Q: The target is the Hpt domain-containing protein from Oxynema, with sequence: MFDFERLEEISGGDLEFQREILEAFLEDSRETLVRVRQSWQSQDAGAIADGAHQIKGSSSNVGASSIQKIALELESQAKQGNLTDTLACIEGLEEQLDGVSLFIRERLSA

The starting minibinder is: SNPALITLFIQVREALQGREIERARELIEEFEELIDEIYDPDGEGEGEEDEEEESLPPFLQRRFFRRFLPVLRRRFERLKRAQ

Structure prediction before any mutation:
Amino acid sequence: MFDFERLEEISGGDLEFQREILEAFLEDSRETLVRVRQSWQSQDAGAIADGAHQIKGSSSNVGASSIQKIALELESQAKQGNLTDTLACIEGLEEQLDGVSLFIRERLSA
Amino acid sequence: SNPALITLFIQVREALQGREIERARELIEEFEELIDEIYDPDGEGEGEEDEEEESLPPFLQRRFFRRFLPVLRRRFERLKRAQ
């Protein structure tokens, strides 16, 4: 799910700060993904690619490597106009973001 | 591209962890100014850019990093109170 070396680099080993970073990432990515799903419904491949590019960049910054990989694939499929495959990527991103939420929740219980 | 935002973010975190109050204050101000300079949604600014196709356009990274300003300011205020 994560590149833990990158996640430690950006958080400096502070778990509370790591949680705050991941909460900001989750919130931003979920808002972006809502717009991506709306763009998929309207078949706007350019808007899908733009939102995928946003998620790819922010996931790279925090080390969310599984999300980064799916976002890269979503961006590639949207740029090629392959909208049939983009729904599966969107659903995969939703599932992975739920996994990030669970990871954050585990740190709150400490 | 976006190295300046992520680099400055890490510098703020380092200053906060090192309890460097004046350095953290200056770096947070610089971070906020960079975020505001990259894109102004009220004024129709444009991203100046060059091209790196794999790079996130500056205004998209600005939105991500702008969400973090309250977190950085809250940690800074906690640091000031602990001195």
């Amino acid at each position: 799910m994560f590149d833990f070396e990158r996640l430690e680099e950006i958080s400096g080993g502070d778990l509370e700060f790591q949680r705050e970073i991941l909460e900001a990432f989750l919130e931003d990515s979920r808002e972006t993904l809502v717009r991506v799903r709306q763009s998929w419904q309207s078949q706007d491949a350019g808007a899908i690619a733009d939102g995928a590019h946003q998620i790819k960049g922010s996931s790279s910054n925090v080390g969310a490597s599984s999300i980064q990989k799916i976002a890269l694939e979503l961006e590639s499929q949207a740029k090629q106009g392959n909208l049939t495959d983009t729904l599966a990527c969107i659903e995969g991103l939703e599932e992975q973001l739920d996994g990030v939420s669970l990871f954050i929740r585990e740190r709150l219980s400490a | 591209s976006n190295p300046a935002l992520i680099t400055l973010f890490i510098q703020v975190r380092e200053a906060l962890q090192g309890r460097e109050i004046e350095r953290a204050r200056e770096l947070i101000e610089e971070f906020e100014e960079l975020i505001d300079e990259i894109y102004d949604p009220d004024g129709e600014g444009e991203g100046e850019e060059d091209e790196e196709e794999e790079s996130l356009p500056p205004f998209l990274q600005r939105r991500f990093f702008r969400r973090f300003l309250p977190v950085l300011r809250r940690r800074f205020e906690r640091l000031k109170r602990a001195q």

All structures and binding changes here are computed predictions, unconfirmed by measurement.

In the first round, binder I6 packs against target I10 and N61. How does I6→Q affect the thermodynamic favourability of binding?

A: It is predicted to go down. Glutamine only grazes target R6 and N61, and binder F64 loses contact with D28. A polar amide probably covers target I10 less well than a hydrocarbon does.

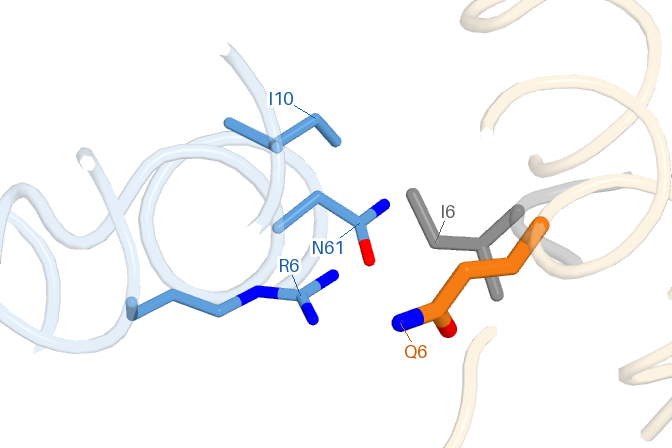
I6→Q beside target R6, I10 and N61, with the old side chain gray, the new one orange and target residues blue. In every panel, a dashed line is a polar contact in that particular model; the text goes by what most predictions agree on, which may be fewer bonds.

Q: Binder L60 rests on target Q54, with a backbone hydrogen bond to it. If I introduce L60→I, does binding go down?

A: No, predicted binding holds steady. Isoleucine keeps the packing without the hydrogen bond, so similar nonpolar bulk may suffice. The starting sequence remains the working design.

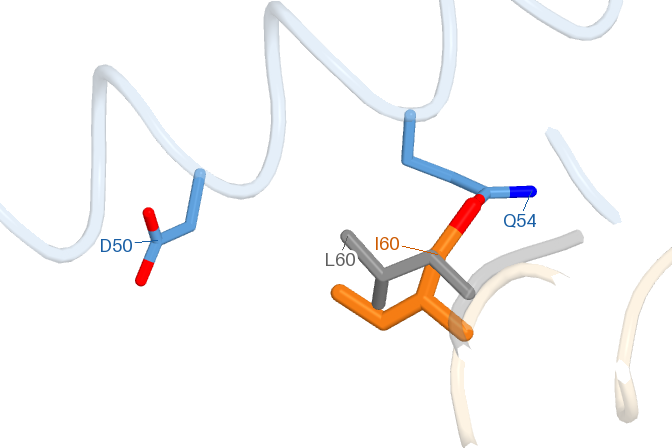
L60→I near target D50 and Q54.

Q: Binder F9 packs against target I10, F17 and I21, loop residue E54 has no stable contact, and R74 forms a salt bridge with target E20. Is binding better with F9→Y + E54→D + R74→I?

A: No, it is predicted to be far worse, and no reliable bound arrangement emerges. Pushing a hydroxyl into a hydrophobic patch could be costly, as could removing a salt bridge, but the effects cannot be separated.

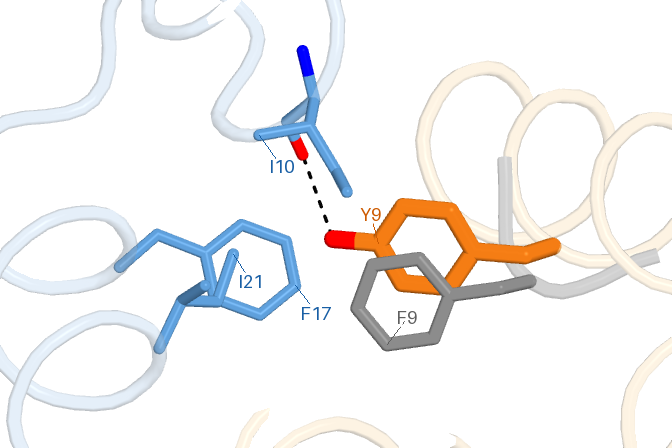
F9→Y with target I10, F17 and I21.

Q: Binder R67 lies against target E27 and D28 and forms salt bridges with them and E31. With F9 and L60 also back in their original places, is it true that F9→L + L60→M + R67→F would leave binding unaffected?

A: No, binding is expected to drop. L9 reaches only target I10, M60 still meets Q54, and F67 sits on A24 and D28 without salt bridges. Reduced hydrophobic coverage and lost charge pairing are both plausible causes.

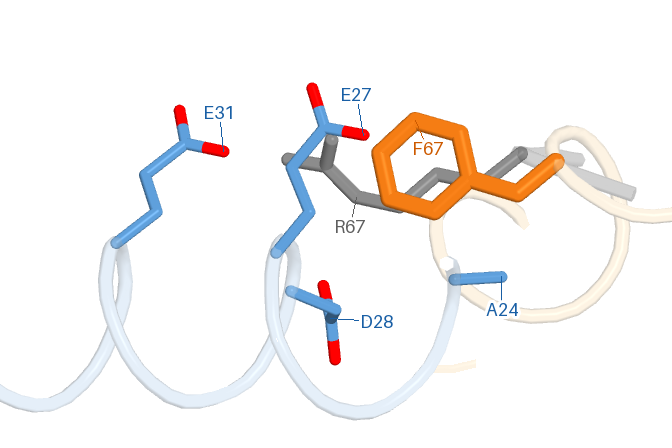
R67→F with target A24, E27, D28 and E31.

Q: Binder loop residue E53 makes no lasting target contact. What does E53→S do to the favourability of binding?

A: Essentially nothing, by prediction. Serine makes no lasting contact either, which likely explains the indifference. The substitution is not kept.

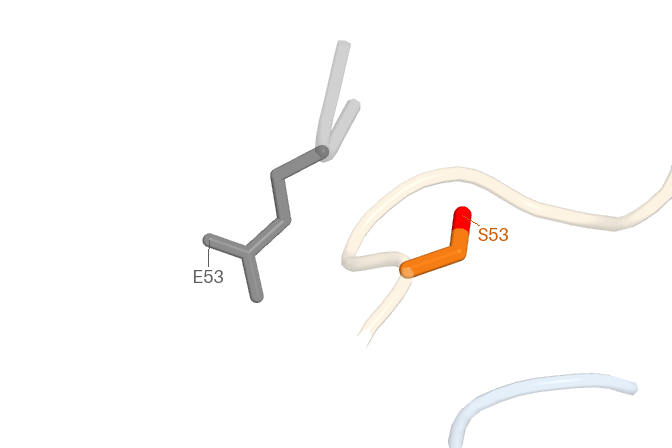
E53→S, with the old binder overlaid on the new pose and no target residue close enough to draw.

Q: Binder E54 and L56 lack steady contacts, while R67 pairs with target E27, D28 and E31. Does E54→R + L56→K + R67→Q lower binding?

A: Yes, predicted binding drops. R54 gains a salt bridge to target D50, K56 stays unengaged, and Q67 merely brushes A24, F25 and D28. Binder I6 also loses target I10, and F64 loses D28. The new charge pair may not repay those lost at 67, though no substitution is isolated.

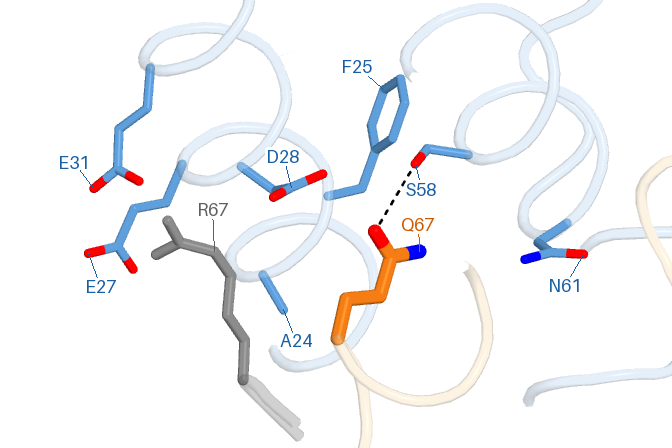
R67→Q among target A24, F25, E27, D28, E31, S58 and N61.

Q: Binder V71, in helix 3, packs against target F17 and E20. Does the binder bind better with V71→I?

A: Yes, better in the prediction. Isoleucine touches the same residues, and its extra carbon may fill the space beside the F17 ring more snugly. This variant becomes the working design.

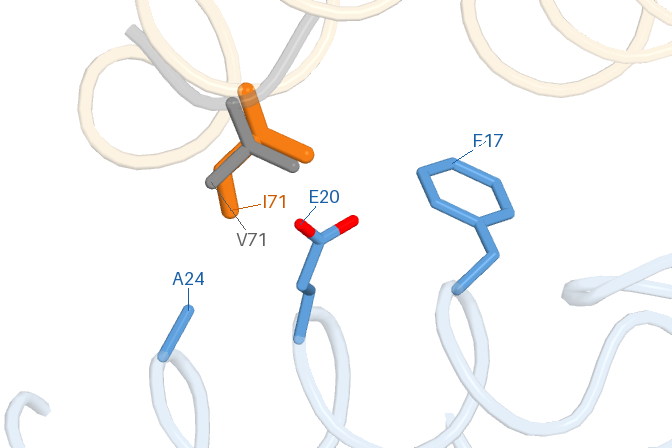
V71→I with target F17, E20 and A24.

Q: Binder I6 meets target I10 and N61, R67 pairs with the E27, D28 and E31 cluster, and I71 meets F17 and E20. Would I6→M + R67→K + I71→V leave binding unaffected?

A: No, computed binding falls sharply. M6 and V71 retain their positions' partners, but K67 only packs against D28, and binder Q17 loses a hydrogen bond to the target S11 backbone. Lysine keeps the charge yet forms no salt bridges, perhaps because it lacks arginine's reach and broad tip. Undoing the gain at 71 probably contributes too.

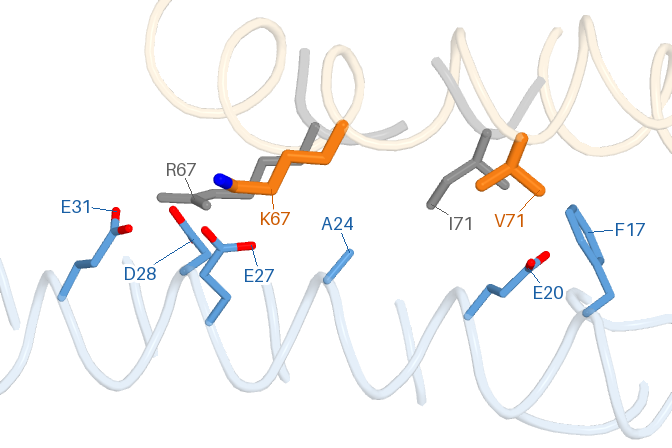
R67→K and I71→V with target F17, E20, A24, E27, D28 and E31.

Q: Binder S55 grazes target H53, R67 bridges the acidic cluster, and L72 packs against F17. How is favourability affected by S55→T + R67→D + L72→A?

A: It is predicted to plunge, with no trustworthy placement of the binder. Aspartate would face like charges and alanine would cover less of F17, either of which could be responsible.

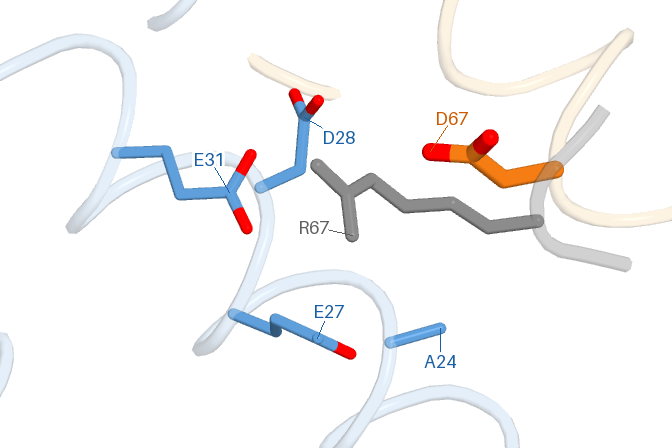
R67→D with target A24, E27, D28 and E31, the variant overlaid on the earlier design's pose.

Q: Binder R13 hydrogen-bonds to the backbone of target E9 and I10 and lies against S11, G12 and F17. If I introduce R13→V, does binding go down?

A: Yes, steeply, according to the prediction. Valine keeps only F17, and binder Q17 loses its bond to the S11 backbone. Arginine can donate hydrogen bonds to carbonyls at the end of this target helix, an apparent anchor that short, nonpolar valine cannot supply.

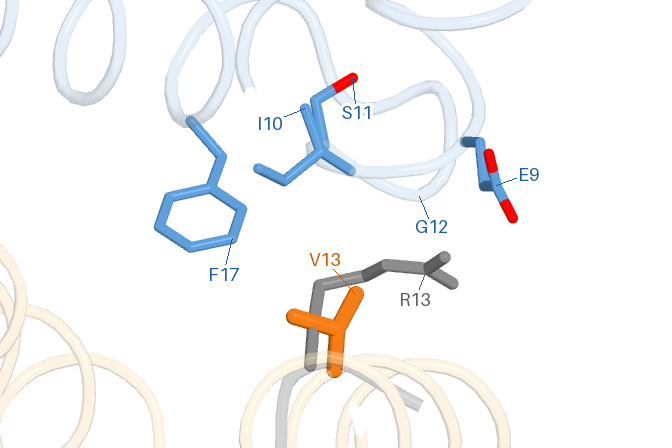
R13→V with target E9, I10, S11, G12 and F17.

Q: In the working design, binder E48 and P57 have no steady contacts, and F64 packs against target F25, D28 and S58. Is binding better with E48→Y + P57→K + F64→W?

A: Yes, it is predicted to be far better. W64 keeps those partners, adds target A24 and V62, and hydrogen-bonds to N61. K57 packs against D50 and H53, while Y48 stays unengaged. Binder L56 trades H53 for A47, Q61 gains a backbone hydrogen bond to Q54, and R63 bonds to the D28 backbone, although Q17 loses its S11 bond and G12 packing.

Tryptophan's larger ring and NH group seem suited to this partly polar site, but replacing proline may also help, so the credit is shared. All three substitutions enter the working design.

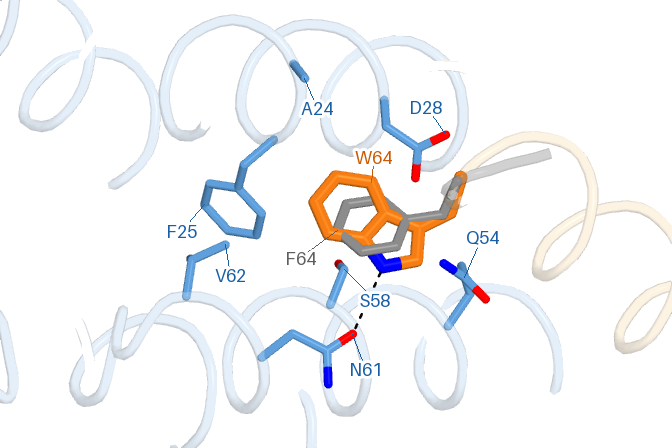
F64→W with target A24, F25, D28, Q54, S58, N61 and V62.

Q: Binder I10 packs against the target's own I10, while binder L34 and G47 have no stable contacts. Is it true that I10→L + L34→V + G47→S would leave binding unaffected?

A: Yes, predicted binding is essentially unaffected. Leucine preserves the contact, and V34 and S47 make none. Binder I6 slips off target I10 and L56 off A47, apparently at little cost. The working design stays.

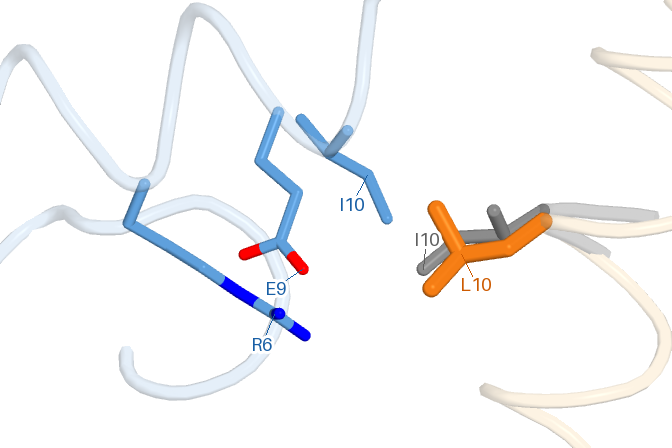
Binder I10→L with target R6, E9 and I10.

Q: At that same contact between isoleucines, how does binder I10→N affect favourability?

A: It falls a long way in the prediction, leaving no dependable bound structure. Asparagine is polar and a poorer helix former, so it may disrupt the hydrophobic contact or binder helix 1 itself.

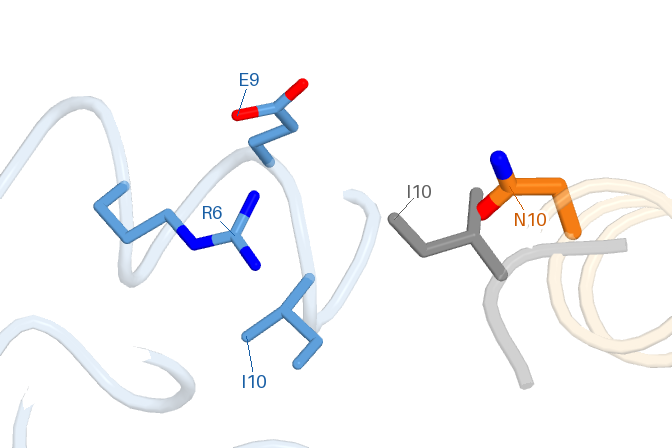
Binder I10→N with target R6, E9 and I10.

Q: And if binder I10→L is introduced alone, opposite target I10, does binding go down?

A: No, it is expected to hold steady. Leucine keeps the contact, though binder I6 again loses target I10. Nonpolar character seems to matter more here than branching. Isoleucine is retained.

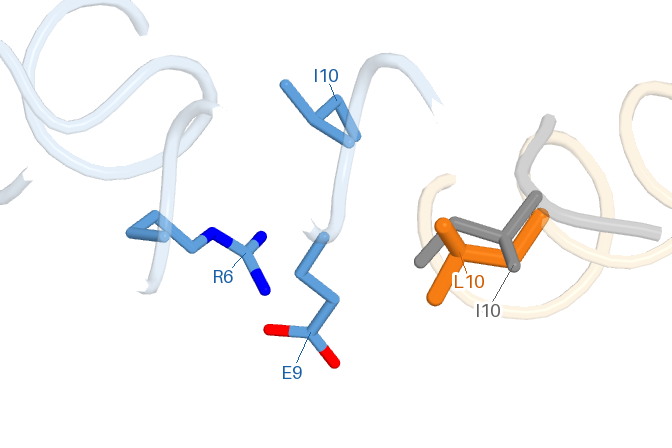
Binder I10→L alone, beside target R6, E9 and I10.

Q: Binder F59 only skims target R35. Is binding better with F59→I?

A: No, modelled binding is about the same. Isoleucine has no steady contact, suggesting the ring contributes little. The working design is unchanged.

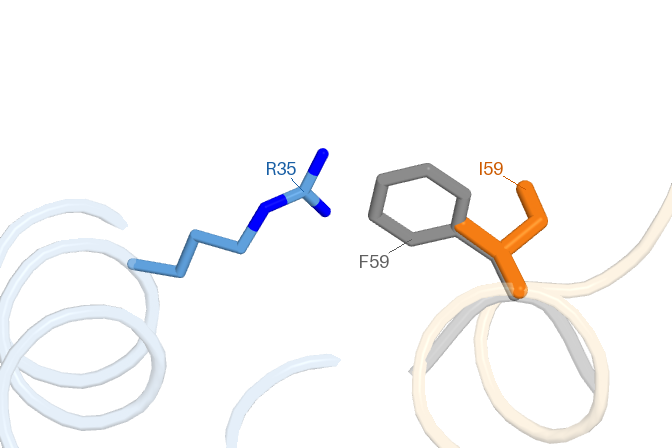
F59→I near target R35.

Q: Binder F9 covers target I10, F17 and I21, R13 bonds to the E9 backbone and lies against S11, G12 and F17, and F65 grazes N61. Would F9→L + R13→F + F65→Y leave binding unaffected?

A: No, a large drop is predicted. F13 takes over target I10, F17 and I21, while L9 and Y65 make no steady contact. Binder I6 loses target I10, and L56 loses A47 and D50. Covering the patch from position 13 probably cannot replace arginine's backbone anchor, consistent with R13→V, though the other substitutions may contribute.

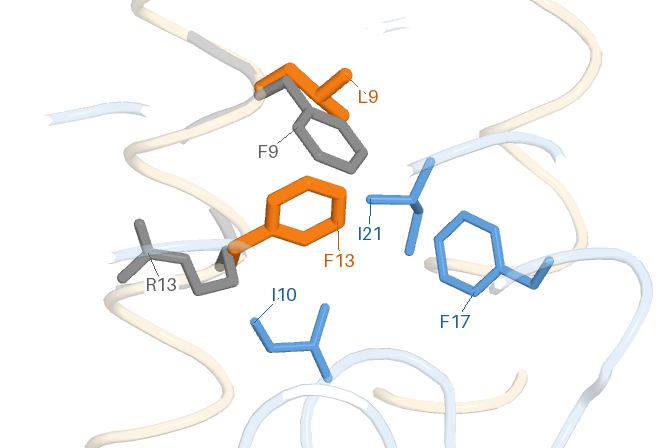
R13→F and F9→L with target I10, F17 and I21, the old binder overlaid on the new pose.

Q: Which design comes out best overall?

A: The one carrying E48→Y + P57→K + F64→W + V71→I, predicted to bind far better than the start, with a confidently modelled interface: SNPALITLFIQVREALQGREIERARELIEEFEELIDEIYDPDGEGEGYEDEEEESLKPFLQRRWFRRFLPILRRRFERLKRAQ

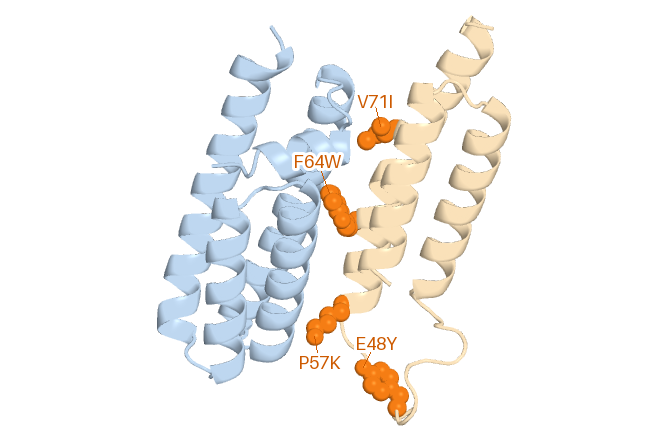
The final complex, with the target pale blue, the binder pale orange and side chains differing from the start as orange spheres.

Q: What does this target want from a binder?

A: The predictions favor hydrophobic coverage of target I10, F17 and I21 by binder I6, F9, isoleucine or leucine at 10, F68, I71 and L72, with R13 anchoring the target backbone nearby. They favor W64 between target F25 and V62, in combination with K57 and Y48. Arginines complement the acidic surface: binder R63 and R67 face the E27, D28 and E31 cluster, while R74, R75 and R78 face D14, E16 and E20.

The predictions argue against polar amides at binder 6 or 10 and nonpolar replacements for R13. Every variant replacing F9 or R67 also fares worse, though always alongside other substitutions. The changes tried at binder 34, 47, 53 and 59, like isoleucine at 60, make little predicted difference.